A binder for the UPF0102 protein LBMAG06_06950, from Actinomycetota, faces a mixed surface: a helix where small hydrophobic side chains and a tryptophan lie among arginines and acidic residues. The chemical problem is to cover the greasy parts without stranding the charges beside them.

Target sequence: MTAHERAVVRMARARWAEDLVASTYQRDGYEIIARNWHCREGELDIVAVLQEARVKTIVVVEVRARASNYFGSALESVTPAKQKKLRSAAKKFLAKQSINYSAVRFDVASVMGVKIEIVRDAF

Starting binder: DDEEDLEIKVKVDDGEITVNVKLSSNSKKEKKVKVKLDGNRLLTKADGYEFEIKIDDDGRFKIDLSEDLTEEVLEILQIVYIVVYIILIKQKQ

Folding the sequences together gives this model.
């Protein structure tokens, strides 16, 4: 398999990881309101909403596709610099959406093959 | 010799796509997958499992996760996802 073919497979795995995480959140009762939303400050992989009675929580999910031999936690894979970019991008996203919400939560999802580790309220 | 090598053989016959995939492990990851495209649906048969993958208006694959999906079924679904993604990218080129 050539280097180009390996790059396409890596892209497919990254795409798989994102779709799997999004489907997992939907199964758990979240509504996906954005995917791969981009601005100058950064990119939001998945933005979801959870409505629990009168509480509406906006959840920003950072998706990390990992090799099978990775031992680091999902949170350790998101640096403080990346966390700052995610917070800034989320602020811009919410300002543009005119969405009423009670809280904002940042989750990190690490995907190894078909296995998912989710750290909720990670930062 | 790479454990991460992906070998794909594709056969198109009478509206069916047959895909043999060899992943990082010869014995446990070698799968024969048949996929038939019907509108925006991919009707998939692999190792005695049959399931449907839907493509939404944005071109994204919808994965129907039920409570009973086993790791084995998910591994098959991931293989199908990767193969179909690669085929669709080649068709756009």
């Amino acid at each position: 398999m050539t280097a180009h073919e390996r790059a396409v497979v890596r892209m497919a795995r990254a795409r798989w990881a994102e779709d799997l995480v999004a489907s997992t959140y939907q199964r758990d009762g979240y509504e996906i309101i954005a995917r791969n939303w981009h601005c100058r400050e950064g990119e939001l992989d998945i933005v979801a909403v959870l409505q629990e009675a009168r509480v509406k929580t906006i959840v920003v999910v950072e998706v990390r596709a990992r090799a099978s031999n990775y031992f680091g936690s999902a949170l350790e894979s998101v640096t403080p610099a990346k966390q700052k970019k995610l917070r800034s991008a989320a602020k811009k996203f919410l300002a543009k959406q005119s969405i009423n919400y009670s809280a904002v939560r940042f989750d990190v999802a690490s995907v190894m093959g078909v296995k998912i580790e989710i750290v909720r309220d990670a930062f | 010799d790479d454990e991460e090598d992906l070998e794909i053989k594709v056969k198109v016959d009478d509206g069916e796509i047959t895909v043999n995939v060899k992943l990082s492990s010869n014995s446990k990851k070698e799968k024969k997958v048949k996929v038939k495209l019907d509108g925006n649906r991919l009707l998939t048969k692999a190792d005695g499992y049959e399931f449907e993958i839907k493509i939404d208006d944005d071109g994204r694959f919808k994965i129907d996760l039920s409570e009973d999906l086993t790791e084995e079924v998910l591994e098959i679904l991931q293989i199908v996802y990767i193969v179909v993604y690669i085929i669709l990218i080649k068709q756009k080129q």

Every structure and outcome here reflects a computer model's view of the interface, not a laboratory result. Each variant is built on the running best, and substitutions are always in the binder.

## Variant 1: positions 63, 78 and 86

In I63→P/Q78→M/I86→L, the original loop residue I63 lies against target W16, D19 and L20, with a backbone hydrogen bond to S23. On the binder's helix, Q78 meets target W16, G113 and V114, while I86 grazes V8 and V9.

The binder is now predicted to bind more readily, and this becomes the running best. The pose shifts: P63 only brushes target W16, M78 keeps glutamine's partners, and L86 settles against E5, V8 and V9. Better hydrophobic coverage may help, but no single substitution can be credited.

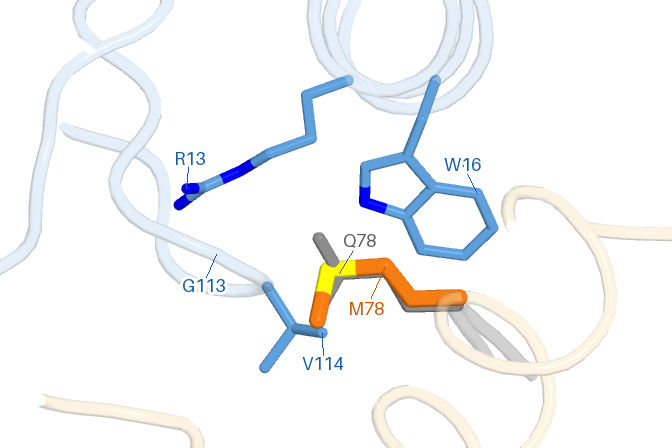
Q78→M beside target R13, W16, G113 and V114, with the old side chain gray, the new one orange and target residues blue. The close-ups each come from a single predicted structure, whose polar contacts are dashed; the text follows the consensus of the predictions, so the two can differ.

## Variant 2: position 74

L74→F enlarges a helix leucine resting on target W16 and V114. The variant is expected to fall far behind the running best and is dropped. No reliable pose emerges; perhaps the rigid ring cannot fit where leucine does.

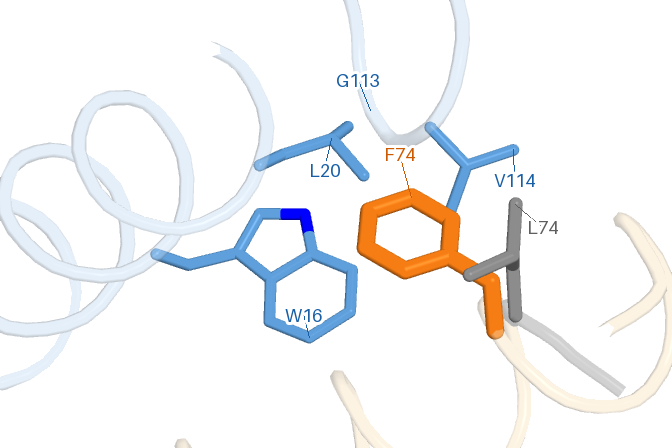
L74→F, overlaid on the earlier pose, near target W16, L20, G113 and V114.

## Variant 3: positions 23, 74 and 81

L23→N/L74→I/Y81→V changes a strand residue with no steady target contact, the same helix leucine, and a tyrosine that lies on target R15 and W16 and hydrogen-bonds to D19.

The set is predicted to be highly detrimental and is discarded. The model cannot place the binder confidently. Valine lacks tyrosine's reach and hydroxyl, a plausible cause, though either companion could contribute.

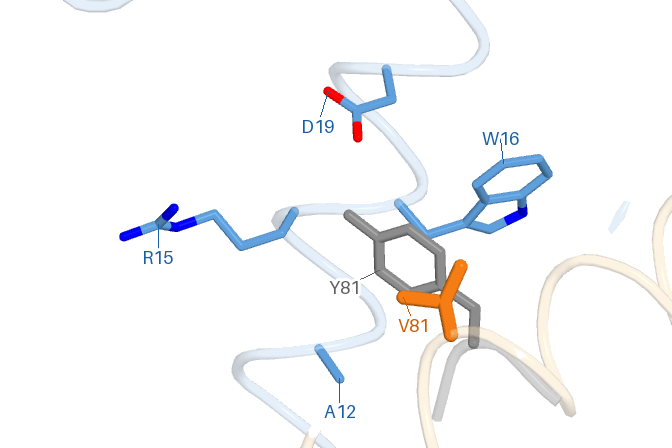
Y81→V near target A12, R15, W16 and D19.

## Variant 4: position 65

L65→Y replaces a loop leucine that covers target W16, D19 and L20 and makes a backbone hydrogen bond to R27. Afterward, predicted affinity is lower, so leucine stays. Tyrosine reaches target W16, D19 and S23 but loses L20 and the R27 bond, suggesting that the ring seats poorly.

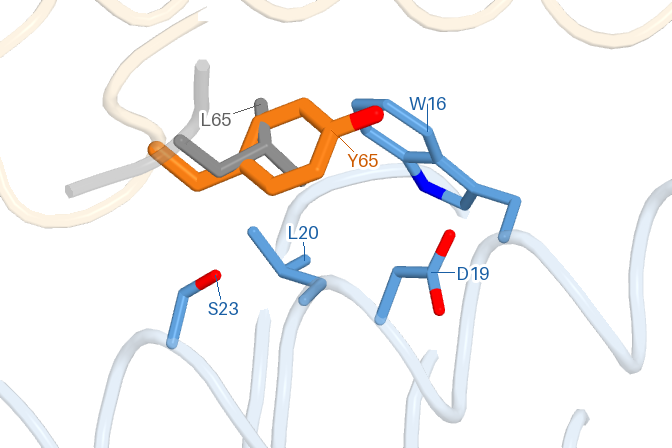
L65→Y beside target W16, D19, L20 and S23.

## Variant 5: position 6

L6→Y alters a strand residue leaning on target R13. The binder is predicted to bind as before, and the substitution is not kept. Tyrosine leans on the same arginine, apparently gaining nothing from its size.

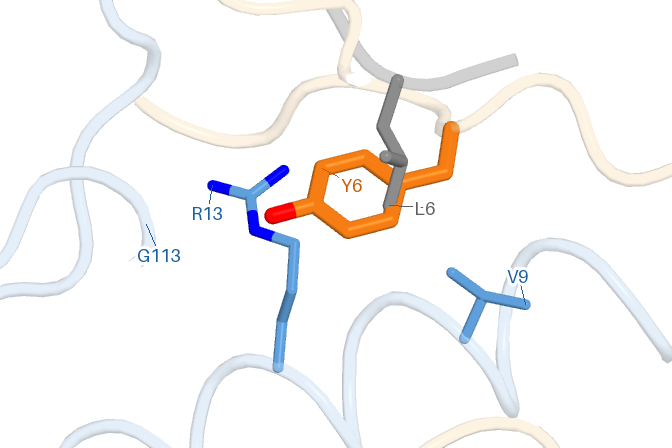
L6→Y near target V9, R13 and G113.

## Variant 6: positions 77, 81 and 85

L77→F/Y81→I/Y85→L reworks the helix face. Binder L77 touches target W16, Y81 spans R15, W16 and D19, and Y85 covers A12 and R15.

This variant should, by prediction, trail far behind, and it is set aside without a dependable pose. Losing both tyrosines may leave the target's charged residues poorly partnered, although crowding by F77 is also possible.

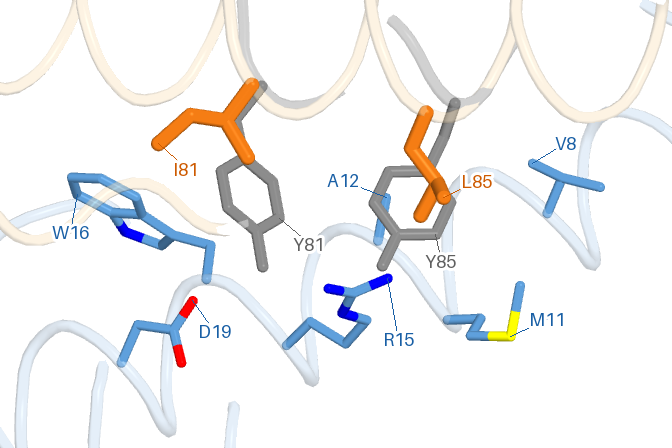
Y81→I and Y85→L near target V8, M11, A12, R15, W16 and D19.

## Variant 7: positions 3 and 78

E3→D/M78→W changes a loop glutamate without a steady partner and the methionine lying across target W16, G113 and V114. The pair is computed to be detrimental and is not retained.

Binder D3 forms salt bridges with target R10 and R13, but W78 misses V114, and binder I82 loses target A12. The bulky indole may prevent the helix from seating closely.

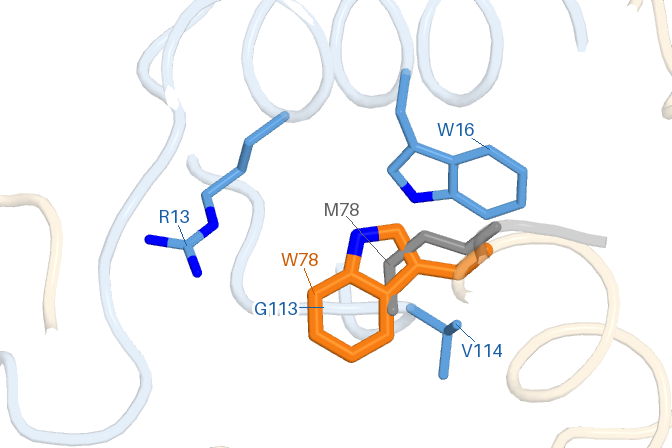
M78→W beside target R13, W16, G113 and V114.

## Variant 8: position 65

L65→K puts a charge in place of the leucine covering target W16, D19 and L20. Modelled affinity drops, and leucine remains. Lysine finds no steady contact, even with target D19, probably because it prefers water to this partly greasy patch.

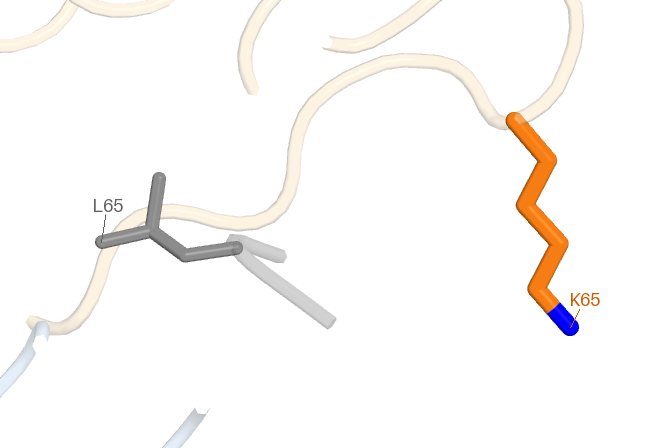
L65→K, with the old binder overlaid on the new pose and no target residue close enough to draw.

## Variant 9: position 65

L65→M exchanges that leucine, still on target W16, D19 and L20, for an unbranched side chain. The binder is predicted to bind more readily, making this the running best.

Methionine lies along target L20, S23, T24 and R27, so flexible nonpolar reach may suit this setting. Binder R60 gains a salt bridge to target D19, but it also did so with tyrosine and lysine, so that alone cannot explain the gain.

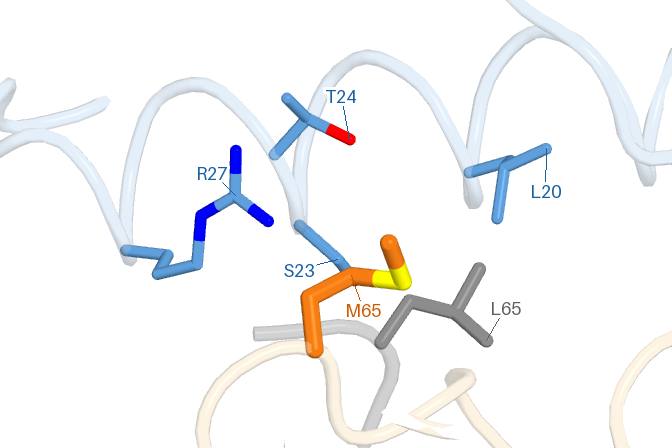
L65→M beside target L20, S23, T24 and R27, with the old binder overlaid on the new pose.

## Variant 10: position 89

I89→A trims a helix residue touching target V8. It is expected to finish behind the running best, so isoleucine stays. Alanine still reaches the valine but presumably buries less of it, and binder P63 loses target W16 and D19.

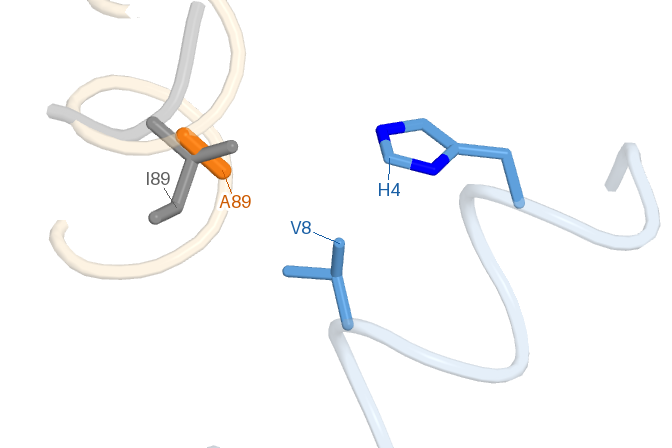
I89→A near target H4 and V8.

## Variant 11: positions 7 and 8

E7→P/I8→Y alters a binder strand where E7 grazes target M1 and I8 rests on V9. The pair is predicted to be strongly detrimental and is dropped. Neither new residue holds a target contact. Proline removes a backbone hydrogen-bond donor and may distort the strand, or tyrosine may simply not fit.

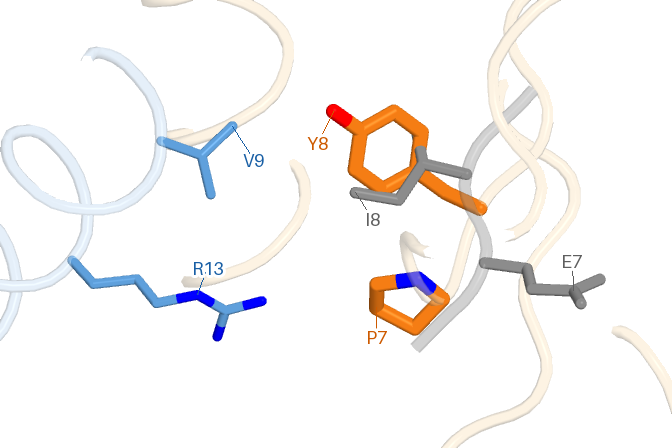
E7→P and I8→Y near target V9 and R13, with the old binder overlaid on the new pose.

## Variant 12: positions 65 and 78

M65→N/M78→V replaces two methionines, one along target L20, S23, T24 and R27, the other over W16, G113 and V114. Computed affinity is much lower, and both methionines stay. There is no trustworthy pose, perhaps because shorter side chains uncover two hydrophobic patches at once.

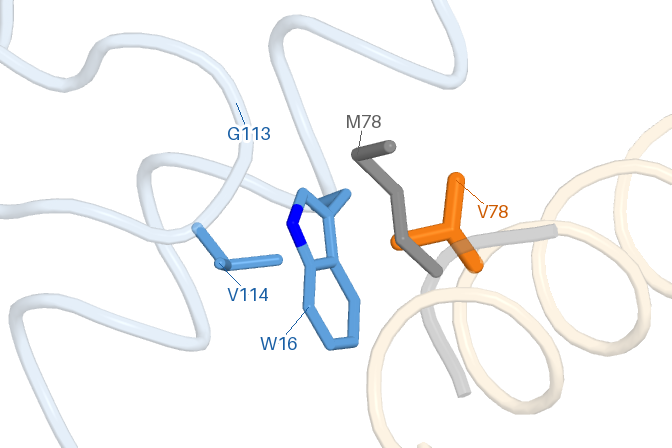
M78→V near target W16, G113 and V114.

## Variant 13: position 3

E3→D shortens a glutamate that now touches target R10 and forms a salt bridge with R13. The binder is predicted to bind as before, leaving the running best unchanged. Aspartate only skims target A67 and N69, so the bridge seems dispensable. This also points toward W78 as the liability in variant 7.

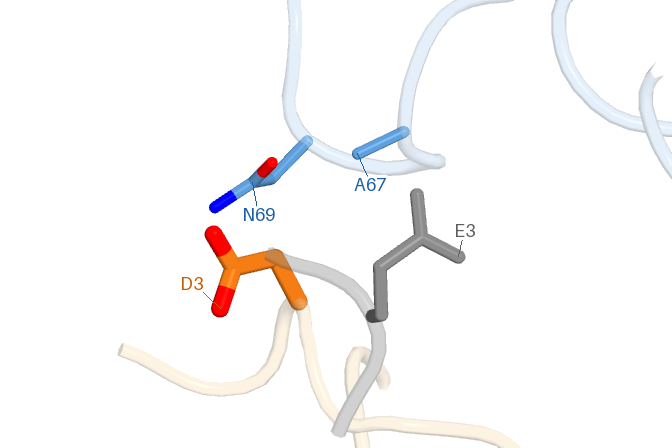
E3→D near target A67 and N69, with the old binder overlaid on the new pose.

## Variant 14: positions 3 and 61

E3→D/F61→P again shortens the glutamate paired with target R13 and replaces a loop phenylalanine that grazes D19. The variant is expected to come out ahead, and both substitutions carry forward.

Neither new residue makes much contact, but binder M65 gains target W16 and D19, and binder R60 hydrogen-bonds to the backbone of target R15. Since E3→D alone was neutral, proline is the likelier contributor, possibly by shaping the loop.

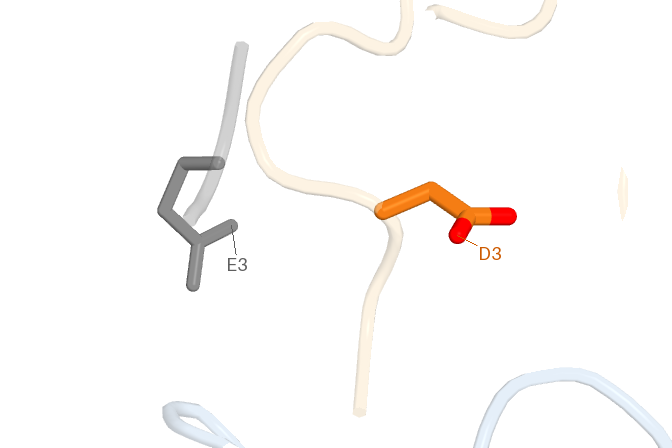
E3→D, with the old binder overlaid on the new pose and no target residue close enough to draw.

## Variant 15: position 65

M65→L restores leucine where methionine covers target W16, D19, L20 and S23, with a backbone bond to R27. This is predicted to be neutral, and methionine stays. Leucine keeps only target W16 and D19, so methionine's earlier advantage appears to depend on its surroundings.

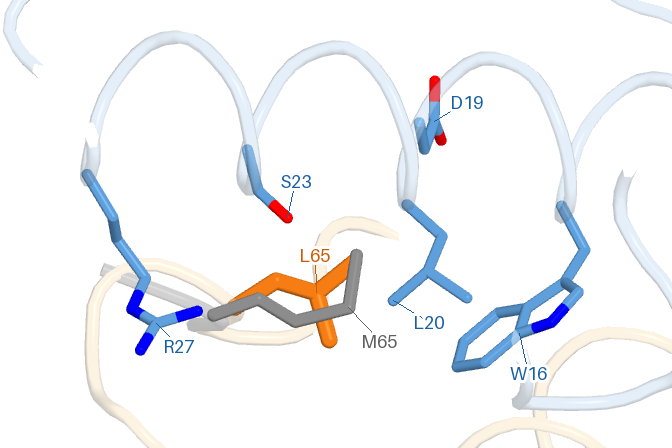
M65→L near target W16, D19, L20, S23 and R27.

## Variant 16: position 85

Y85→M removes a tyrosine that covers target M11, A12 and R15 and hydrogen-bonds to R15. Predicted affinity is lower, so tyrosine remains. Methionine keeps target A12 and R15 but loses M11 and the hydrogen bond, while binder Y81 loses its bond to the R15 backbone. Ring and hydroxyl probably both matter.

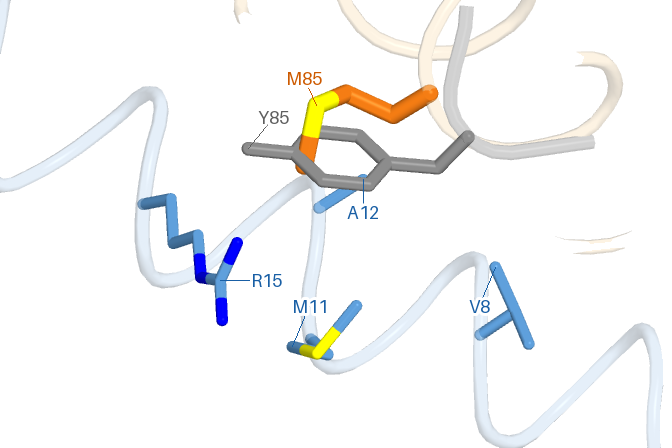
Y85→M near target V8, M11, A12 and R15.

## Variant 17: position 23

L23→Y changes a strand residue with no steady target contact. The binder is predicted to bind more readily, and this becomes the running best. Tyrosine makes no steady contact either. Binder E7 gains a hydrogen bond to the backbone of target M1 while other interactions lapse, so the contacts do not explain the gain.

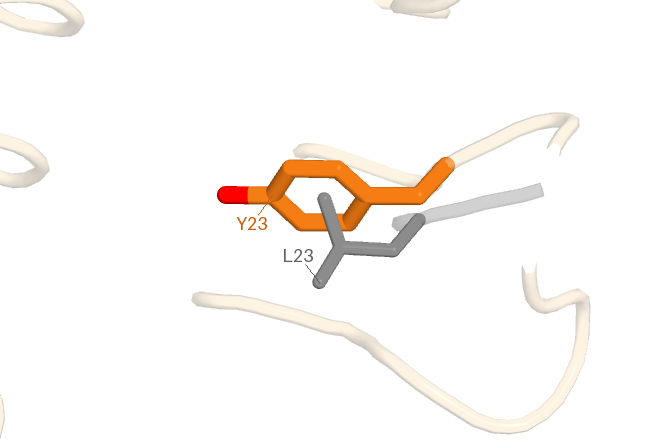
L23→Y, with no target residue close enough to draw.

## Variant 18: positions 7, 61 and 86

In E7→R/P61→Q/L86→S, the outgoing E7 bonds to the backbone of target M1, P61 grazes D19, and L86 covers E5, V8 and V9. The variant is expected to land far behind and is discarded.

Binder R7, Q61 and S86 only brush target M1, W16 and V8, respectively. Uncovering the valines is a plausible cost, but the three effects cannot be separated.

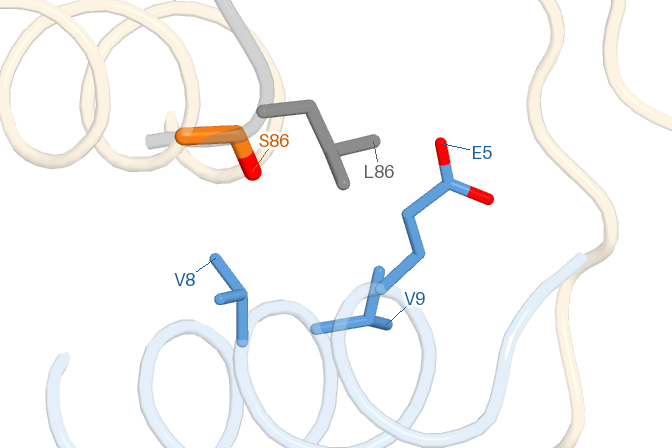
L86→S near target E5, V8 and V9.

## What this target asks for

The overall best is variant 17, carrying E3→D/L23→Y/F61→P/I63→P/L65→M/Q78→M/I86→L. Its interface is confidently modelled, and it is predicted to bind far better than the starting design.

Final binder: DDDEDLEIKVKVDDGEITVNVKYSSNSKKEKKVKVKLDGNRLLTKADGYEFEIKIDDDGRPKPDMSEDLTEEVLEILMIVYIVVYLILIKQKQ

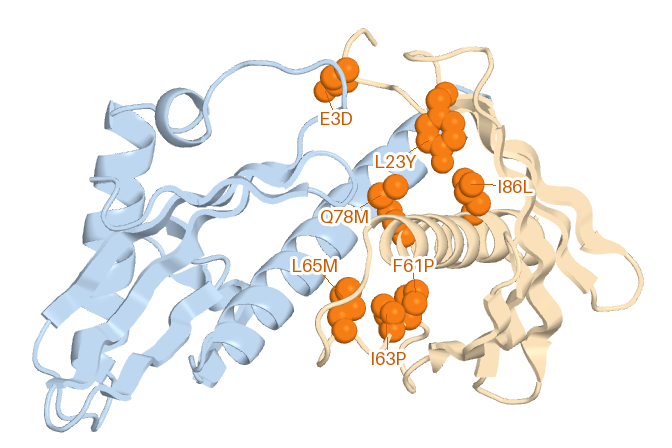
The final complex, with the target pale blue, the binder pale orange and side chains that differ from the start as orange spheres.

The predictions favor a binder helix with aliphatic side chains at 74, 77 and 78 around target W16 and V114, and at 82, 86 and 89 along V8, V9 and A12. Between them, they favor tyrosines at 81 and 85, which cover target R15 and hydrogen-bond to D19 and R15, though only 85 was changed alone. In the binder's loop, they favor methionine or leucine at 65 and probably proline at 61. Tyrosine at 23 helps for reasons that remain unclear.

They argue against large rings at 74 and probably 78, tyrosine or lysine at 65, and trimming the side chain at 89. Extra salt bridges do not reliably help; well-fitted nonpolar surface, with hydroxyls facing the charges, appears to count for more.